# Interface mutations in an antibody Fv designed against a bacterial heme-binding protein

The target was a heme-binding protein from bacteria. Its site consisted mainly of a helix near each end of the chain, together with the loop following the C-terminal helix, and mixed charged side chains with hydrophobic patches. All structures and binding effects described here came from computation rather than measurement.

Target sequence: MKNLTLITAQELLARGVDLMRHYPGKAACFSVCDQYGFLISFWRMDDAPVRSIQLAQQKAYTCARIGSGTDAFLARLRREDIPIAYFCDPLLTALPGGAVLHGGQGNVIGGVGVSGLAPDEDQAIANKLAGSISGSGIEQT

Starting Fv: VH: QVQLVQSGAEVKKPGSSVKVSCKASGGTFISDLTHWVRQAPGQGLEWIGRINTLFDLTNYNQKFKGRATITADKSTSTAYMELSSLRSEDTAVYYCARPGFLRTGTLDYWGQGTLVTVSS VL: QIQLTQSPSSLSASVGDRVTITCSASSSVKILYWYQQKPGKAPKAWIYYTDFLQSGVPSRFSGSGSGTDYTLTISSLQPEDFATYYCQQENFFLLTFGGGTKVEIK

Here is the predicted structure of the unmutated complex.
Amino acid sequence: MKNLTLITAQELLARGVDLMRHYPGKAACFSVCDQYGFLISFWRMDDAPVRSIQLAQQKAYTCARIGSGTDAFLARLRREDIPIAYFCDPLLTALPGGAVLHGGQGNVIGGVGVSGLAPDEDQAIANKLAGSISGSGIEQT
Amino acid sequence: QVQLVQSGAEVKKPGSSVKVSCKASGGTFISDLTHWVRQAPGQGLEWIGRINTLFDLTNYNQKFKGRATITADKSTSTAYMELSSLRSEDTAVYYCARPGFLRTGTLDYWGQGTLVTVSS
Amino acid sequence: QIQLTQSPSSLSASVGDRVTITCSASSSVKILYWYQQKPGKAPKAWIYYTDFLQSGVPSRFSGSGSGTDYTLTISSLQPEDFATYYCQQENFFLLTFGGGTKVEIK
């Protein structure tokens, strides 16, 4: 099984910062992790909220560990009436802004997290980042 | 403002090779990405490949794998595309293109094009 | 490898018409890009991430779509819009262009 590469993570983070042009005066943090939830790369825009530093990383982590976007995870917790603490993992977050990165066979290869805007805006950016490499497996070269 | 300047037009015989250059100037880049795209007369755009010199990685359209070689020289900000075993159907305008600052998924800057004509 | 099929391959339209160009992917994609090219010129980036307009692109242009079906729409065609439009997708650094749609004056 091949891991999500550093170059893929770096290009995703760059695309995330570029998308922030549509949110003038705002700043965010962007995080990419591998399929196990281990950090590959993280970017903090100047003036991003301090709370976003950890939250972006937790959103990416949650996507890799749970296998769903954090918006879907939040909906699941509400529907099942299960406190997040029952998962026994303090790194999980249900705050929207995380999206799963899938490989060419539909398998989880990592997660991307965005934090610094409203939760639905963070989620929209995360979804576009994941979609910008969607359907992707291992690089053909 | 970013400018991409390509080498001049070439006329080649079948079976030979061509090497097109693309020099970048102006602007600031986080990544050193250069793509090559060709367009045969009256036809659409066809992606050949790309190079990322930060990670020393190339990616090729499978159609050109084995014939196309993309390289770069960071010291001169110049990328190269070499196509070997030329055929008449390789007659096309060859473009280099680069993404803009941060936006690595789109080709924001294009060279002027290099006409390569393959004829006997 | 994902294939992009544009339709129509060409169309004739009058100034003021609403024009819609379709790009169909052989399998689901989530993000699509559009380029405008005029004869004798290099392509220009036009729409990125499916629905964002490149700087300088008039607001009469829009992009939309999901899954396998994407569109570029011109709400009221202008003389400067006569060009060929290409869609493009990316799959882990591998790019594919559609065959192009030529928009001609009627």
């Amino acid at each position: 099984m091949k891991n999500l590469t550093l170059i893929t993570a770096q290009e995703l983070l760059a695309r995330g910062v570029d998308l922030m042009r549509h949110y003038p005066g705002k700043a965010a943090c962007f995080s990419v992790c591998d399929q196990y939830g281990f950090l590959i790369s993280f970017w903090r825009m100047d003036d991003a909220p301090v709370r976003s530093i950890q939250l972006a990383q937790q959103k990416a982590y949650t996507c890799a560990r749970i296998g769903s976007g954090t918006d879907a995870f939040l909906a699941r917790l509400r529907r099942e009436d299960i406190p997040i603490a029952y998962f026994c993992d303090p790194l999980l977050t249900a705050l929207p802004g995380g999206a799963v990165l899938h490989g060419g066979q539909g398998n989880v290869i990592g997660g991307v997290g965005v934090s610094g805007l409203a939760p639905d805006e963070d989620q929209a950016i995360a979804n576009k980042l994941a979609g910008s490499i969607s359907g992707s497996g291992i690089e053909q070269t | 403002q970013v400018q991409l300047v390509q080498s001049g037009a070439e006329v080649k015989k079948p079976g030979s090779s061509v090497k097109v250059s693309c020099k970048a100037s102006g602007g600031t880049f986080i990544s050193d990405l250069t793509h090559w795209v060709r367009q045969a007369p009256g036809q659409g755009l066809e992606w050949i490949g790309r190079i990322n010199t930060l990670f020393d990685l190339t990616n090729y359209n499978q159609k050109f794998k084995g014939r196309a070689t993309i390289t770069a020289d960071k010291s001169t900000s110049t990328a190269y595309m070499e196509l070997s075993s030329l055929r008449s159907e390789d007659t096309a305008v060859y473009y280099c293109a680069r993404p803009g600052f941060l936006r690595t998924g789109t080709l924001d800057y294009w060279g002027q094009g290099t006409l390569v004509t393959v004829s006997s | 490898q994902i294939q992009l099929t544009q339709s129509p391959s060409s169309l004739s339209a009058s100034v003021g018409d609403r024009v819609t160009i379709t790009c169909s992917a052989s399998s689901s994609v989530k993000i699509l890009y559009w380029y405008q090219q005029k004869p004798g010129k290099a392509p220009k980036a036009w729409i990125y991430y499916t629905d964002f307009l490149q700087s300088g692109v008039p607001s009469r242009f829009s992009g939309s779509g999901s899954g396998t079906d994407y569109t570029l729409t011109i709400s009221s065609l202008q003389p400067e819009d006569f060009a060929t439009y290409y869609c493009q997708q990316e799959n882990f650094f591998l790019l594919t262009f559609g065959g192009g749609t030529k928009v001609e004056i009627k």

Residues were numbered sequentially along each chain, not by an antibody convention. Each trial was made from, and compared with, the best design up to that point, called the template.

## The light-chain loops CDR-L2 and CDR-L3

Trial 1 put leucine in place of light-chain Phe52, which lay against target Leu19, His22 and Lys128. In predicted binding, the advantage went to the variant, which became the template. Leucine retained only the contact with target His22. An aromatic ring thus appeared unnecessary here, although the contacts did not explain the gain.

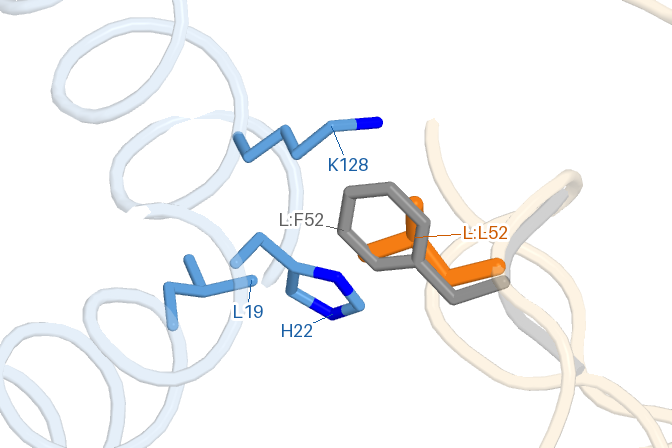
Leucine (orange) in place of light-chain Phe52 (gray), with target Leu19, His22 and Lys128 (blue). The close-ups each come from a single predicted structure, whose polar contacts are dashed; only those that persist from model to model count as bonds in the text.

Trial 2 put leucine in place of light-chain Tyr49, which rested on target Leu19. The modelled interface was plausibly far less stable, and the template was kept. The variant could not be positioned reliably on the target. A shorter, branched side chain may have been unable to cover the surface that the flat tyrosine ring had occupied.

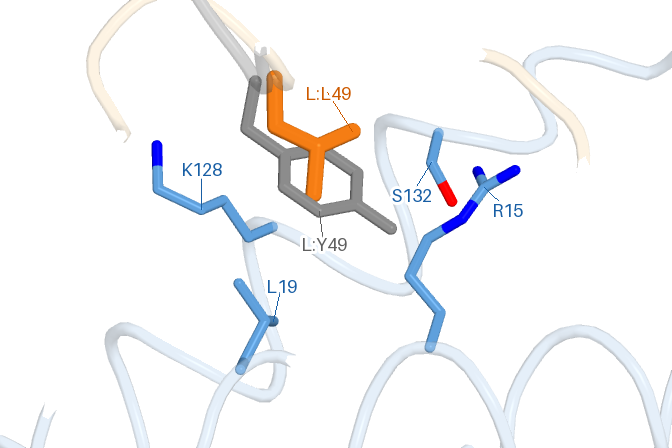
Leucine in place of light-chain Tyr49, with target Arg15, Leu19, Lys128 and Ser132.

Trial 3 put isoleucine in place of light-chain Phe92, a CDR-L3 residue touching target Ile109, Ile133 and Ser134. In the computed complex, the variant bound less favorably than the template and was set aside. Isoleucine still touched target Ile133 but otherwise met Glu11 and Leu12. Heavy-chain Thr104 gained a backbone hydrogen bond to target Arg15, and light-chain Glu90 no longer lay close to the like charge of target Glu11. These seemingly helpful shifts apparently did not make up for losing the ring's reach toward target Ile109.

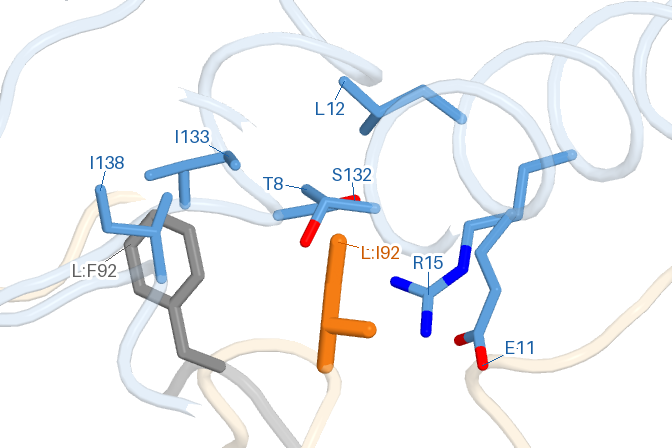
Isoleucine in place of light-chain Phe92, with target Glu11, Leu12, Arg15 and Ile133.

## Salt bridges and loop contacts

Trial 4 put phenylalanine in place of heavy-chain Arg50 and lysine in place of heavy-chain Arg103. The first arginine formed a salt bridge with target Glu11; the second lay against target Asp18 and paired with its charge, close to the positive target Arg21. By prediction, the pair likely disfavored complex formation strongly, and neither mutation was kept. No dependable bound structure emerged. Phenylalanine could not form a salt bridge, and lysine offered a positive charge with different geometry, but their effects could not be separated.

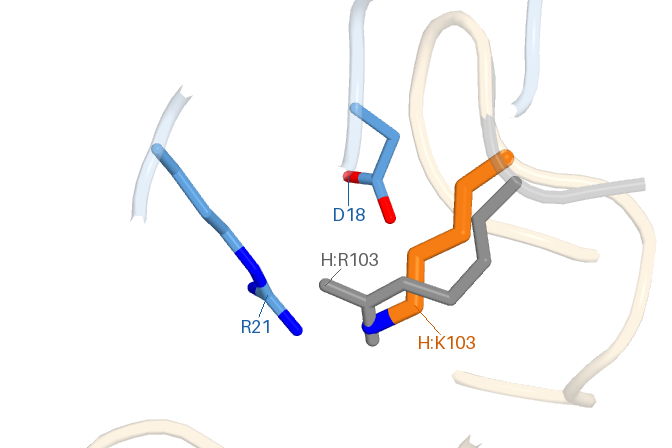
Lysine in place of heavy-chain Arg103, with target Asp18 and Arg21.

Trial 5 put asparagine in place of heavy-chain Arg50, the CDR-H2 partner of target Glu11. Taken alone, this mutation may well have made binding much weaker, according to the prediction, and the template stood. The bound arrangement was again uncertain. Both replacements tried here were uncharged, suggesting that the salt bridge mattered and that its loss could have sufficed to explain trial 4.

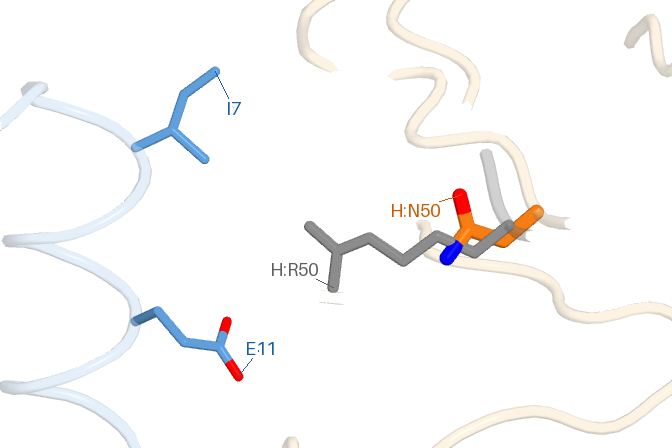
Asparagine in place of heavy-chain Arg50, with target Ile7 and Glu11.

Trial 6 put isoleucine in place of heavy-chain Phe55, which leaned on target Ile7, and lysine in place of light-chain Asn91, which touched target Ser134 and hydrogen-bonded to the backbone of target Ser136. The computed effect on binding was a large reduction, so both were discarded. The complex was too uncertain for new contacts to be assigned. Loss of the ring, a long charged side chain beside the target loop, or both could have been responsible.

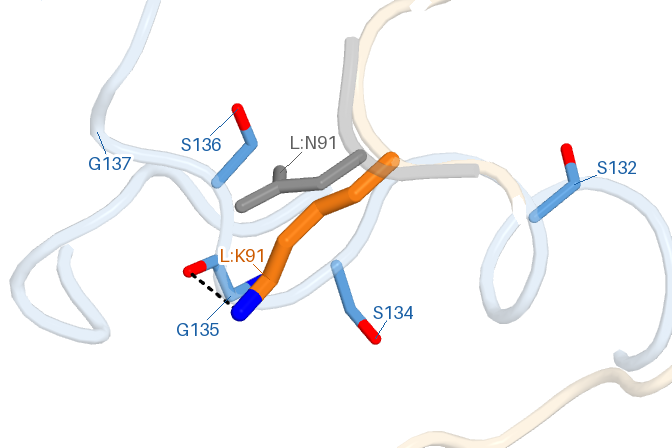
Lysine in place of light-chain Asn91, with target Ser134, Gly135, Ser136 and Gly137.

## The margins of the contact surface

Trial 7 put isoleucine in place of heavy-chain Leu33, a CDR-H1 residue that only grazed target Glu11. Against the template, the variant had the predicted advantage in binding and was carried forward. Isoleucine made the same marginal contact, leaving the gain unexplained, although branching nearer the backbone might have suited the local fold.

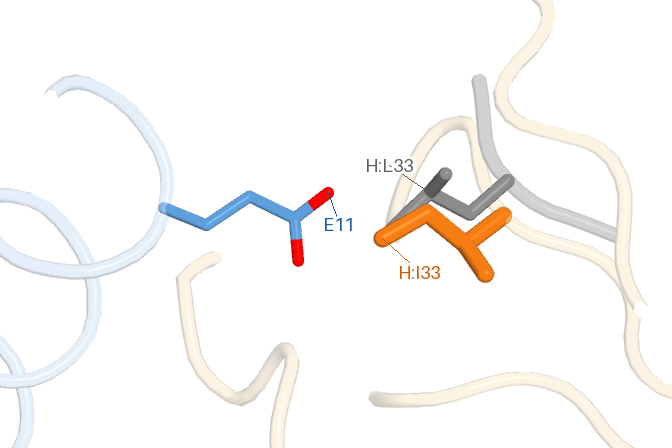
Isoleucine in place of heavy-chain Leu33, with target Glu11.

Trial 8 put glutamate in place of light-chain Gln54, a CDR-L2 residue without persistent contact with the target. The computed interface was plausibly more stable, and the variant became the template. Glutamate made no lasting contact either, while heavy-chain Asn52 came to rest on target Ile7. Any effect of the added negative charge was probably indirect.

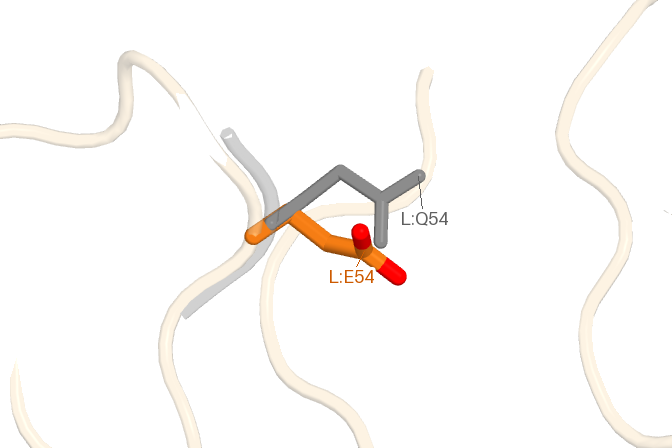
Glutamate in place of light-chain Gln54, with no target residue near enough to be drawn.

Trial 9 put serine in place of heavy-chain Leu57, which lay on target Ile7, and isoleucine in place of light-chain Val29, which had no consistent partner on the target. The modelled variant bound more favorably than the template, and both mutations were retained. Serine only brushed target Ile7, as isoleucine did target Ser136. Heavy-chain Ile33 now pressed on target Glu11 and heavy-chain Phe55 reached target Leu6, while heavy-chain Asn52 left target Ile7. The heavy-chain loops may have settled differently on the N-terminal helix, but neither mutation could be credited alone.

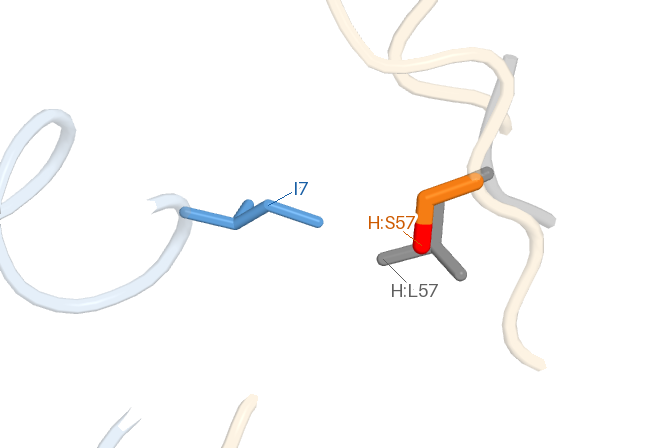
Serine in place of heavy-chain Leu57, with target Ile7.

## Aromatic side chains across the interface

Trial 10 put phenylalanine in place of light-chain Tyr48, a framework residue hydrogen-bonded to target His22. As modelled, the mutation likely disfavored complex formation, and it was not adopted. The ring lay against target His22 without the hydrogen bond. Heavy-chain Ile33 also lost its packing with target Glu11, and light-chain Asn91 lost both packing and hydrogen bonding with target Gly135. The tyrosine hydroxyl probably helped to hold the Fv in position.

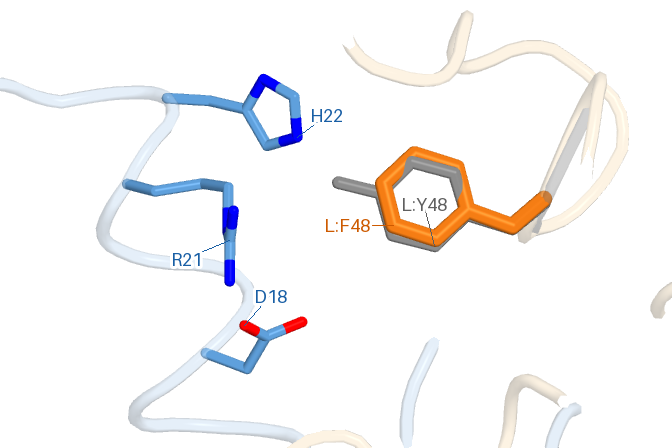
Phenylalanine in place of light-chain Tyr48, with target Asp18, Arg21 and His22.

Trial 11 put leucine back in place of heavy-chain Ser57, which skimmed target Ile7, and isoleucine in place of light-chain Phe92, which by then touched target Gly103, Ile109 and Ser134 and shared a backbone-to-backbone hydrogen bond with target Ile133. The prediction was that this variant might well bind far less tightly than the template, which was kept. Leucine regained packing with target Ile7, while isoleucine kept the hydrogen bond but touched only target Ile133. Heavy-chain Phe55 lost target Gln10, and light-chain Leu52 and Phe93 lost target His22 and Ile133, respectively. Trial 3 suggested that removing the ring contributed, but the leucine's share was unknown.

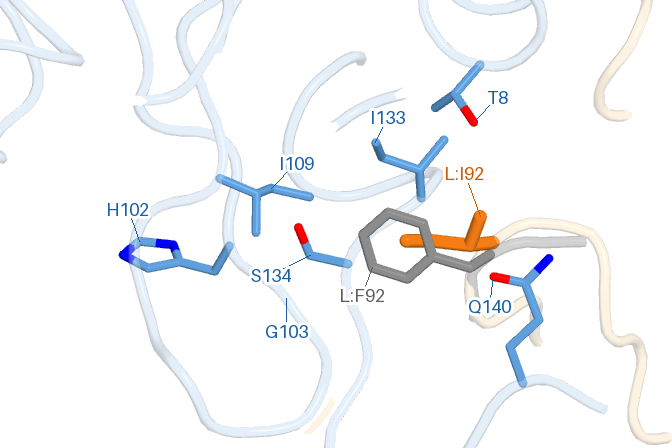
Isoleucine in place of light-chain Phe92, with target Gly103, Ile109, Ile133 and Ser134.

Trial 12 put tryptophan in place of heavy-chain Phe55, which covered target Leu6, Ile7 and Gln10. The expected effect on binding was about neutral, and the template was unchanged. Tryptophan touched the same residues, suggesting room for a larger ring but little more surface to bury.

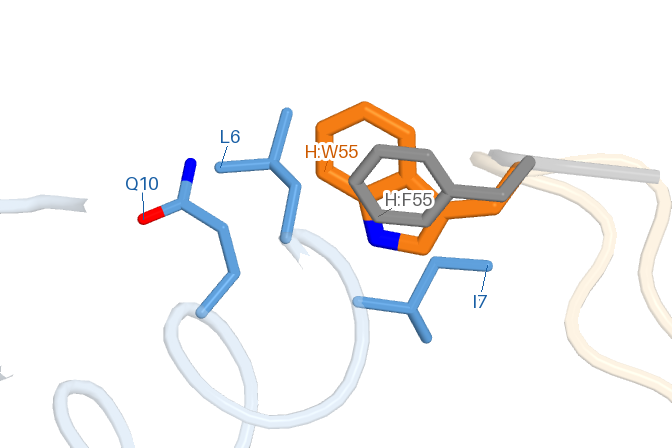
Tryptophan in place of heavy-chain Phe55, with target Leu6, Ile7 and Gln10.

Trial 13 put lysine in place of light-chain Tyr49, which now lay against target Leu19, Lys128 and Ser132 and made a backbone hydrogen bond with that same Lys128. In predicted binding, the template held a large advantage and was retained. The variant had no reliable bound orientation. As with leucine in trial 2, loss of the ring's packing was the probable cause, perhaps compounded here by repulsion from target Arg15 and Lys128.

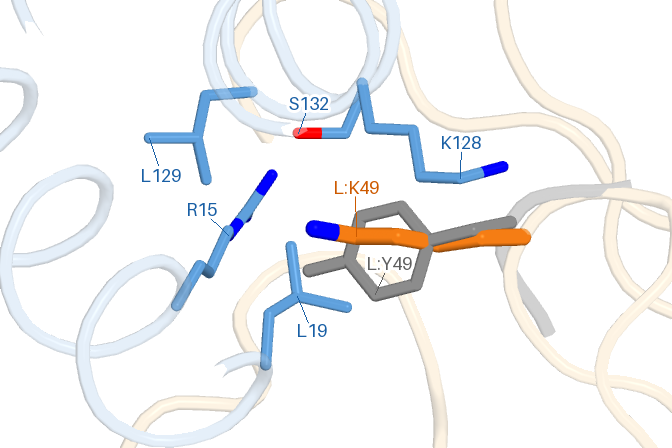
Lysine in place of light-chain Tyr49, laid onto the template's pose, with target Arg15, Leu19, Lys128 and Ser132.

Trial 14 put tyrosine in place of heavy-chain Phe55, whose ring met target Leu6, Ile7 and Gln10. The modelled interface was plausibly about as stable as before, and phenylalanine was kept. Tyrosine touched target Ile7 and Gln10 but not Leu6, and heavy-chain Ile33 no longer pressed on target Glu11. These losses appeared to cost little, and the position seemed tolerant of different aromatic rings.

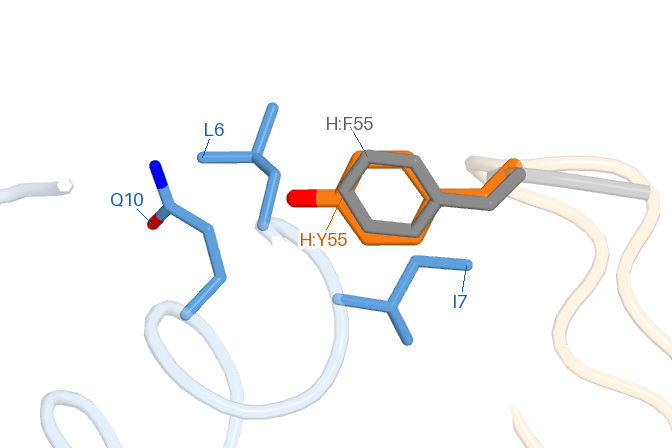
Tyrosine in place of heavy-chain Phe55, with target Leu6, Ile7 and Gln10.

## The interface as a whole

The best design was the variant from trial 9, which was predicted to bind far better than the starting Fv and gave a confidently modelled interface. It differed from the start by heavy-chain Ile33 and Ser57 and light-chain Ile29, Leu52 and Glu54.

Final Fv: VH: QVQLVQSGAEVKKPGSSVKVSCKASGGTFISDITHWVRQAPGQGLEWIGRINTLFDSTNYNQKFKGRATITADKSTSTAYMELSSLRSEDTAVYYCARPGFLRTGTLDYWGQGTLVTVSS VL: QIQLTQSPSSLSASVGDRVTITCSASSSIKILYWYQQKPGKAPKAWIYYTDLLESGVPSRFSGSGSGTDYTLTISSLQPEDFATYYCQQENFFLLTFGGGTKVEIK

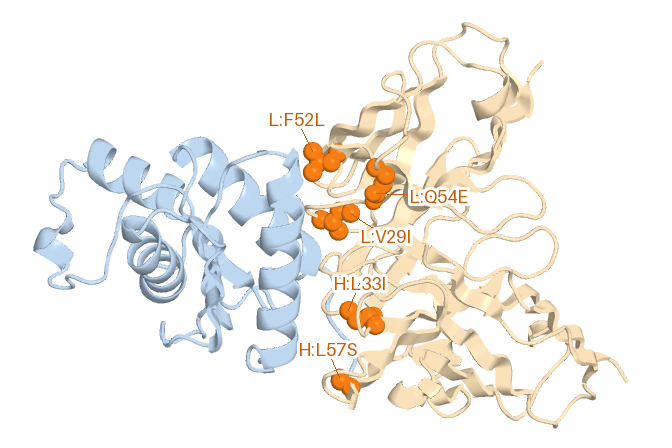
The whole final complex, with the target in pale blue, the Fv in pale orange and the side chains that differ from the start as orange spheres.

The predictions favored a binder that matched the target's charges, most clearly with arginine at heavy-chain position 50 opposite target Glu11. Heavy-chain Arg103, light-chain Glu90 and light-chain Asp51 formed salt bridges with target Asp18, Arg15 and Lys128, respectively, though none was tested alone. Heavy-chain Leu102 and light-chain Ile31 and Phe93 supplied hydrophobic packing but were never varied.

The predictions also favored aromatic side chains: light-chain Tyr49 spanning the target helices, light-chain Phe92 reaching target Ile109, and light-chain Tyr48 hydrogen-bonding to target His22. Phenylalanine, tyrosine and tryptophan served about equally at heavy-chain position 55, whereas leucine was preferred to phenylalanine at light-chain position 52. The changes to avoid, by these predictions, were removing the charge at heavy-chain position 50, the ring at light-chain position 49 or 92, or the hydroxyl at light-chain position 48, and combining heavy-chain Ile55 with light-chain Lys91.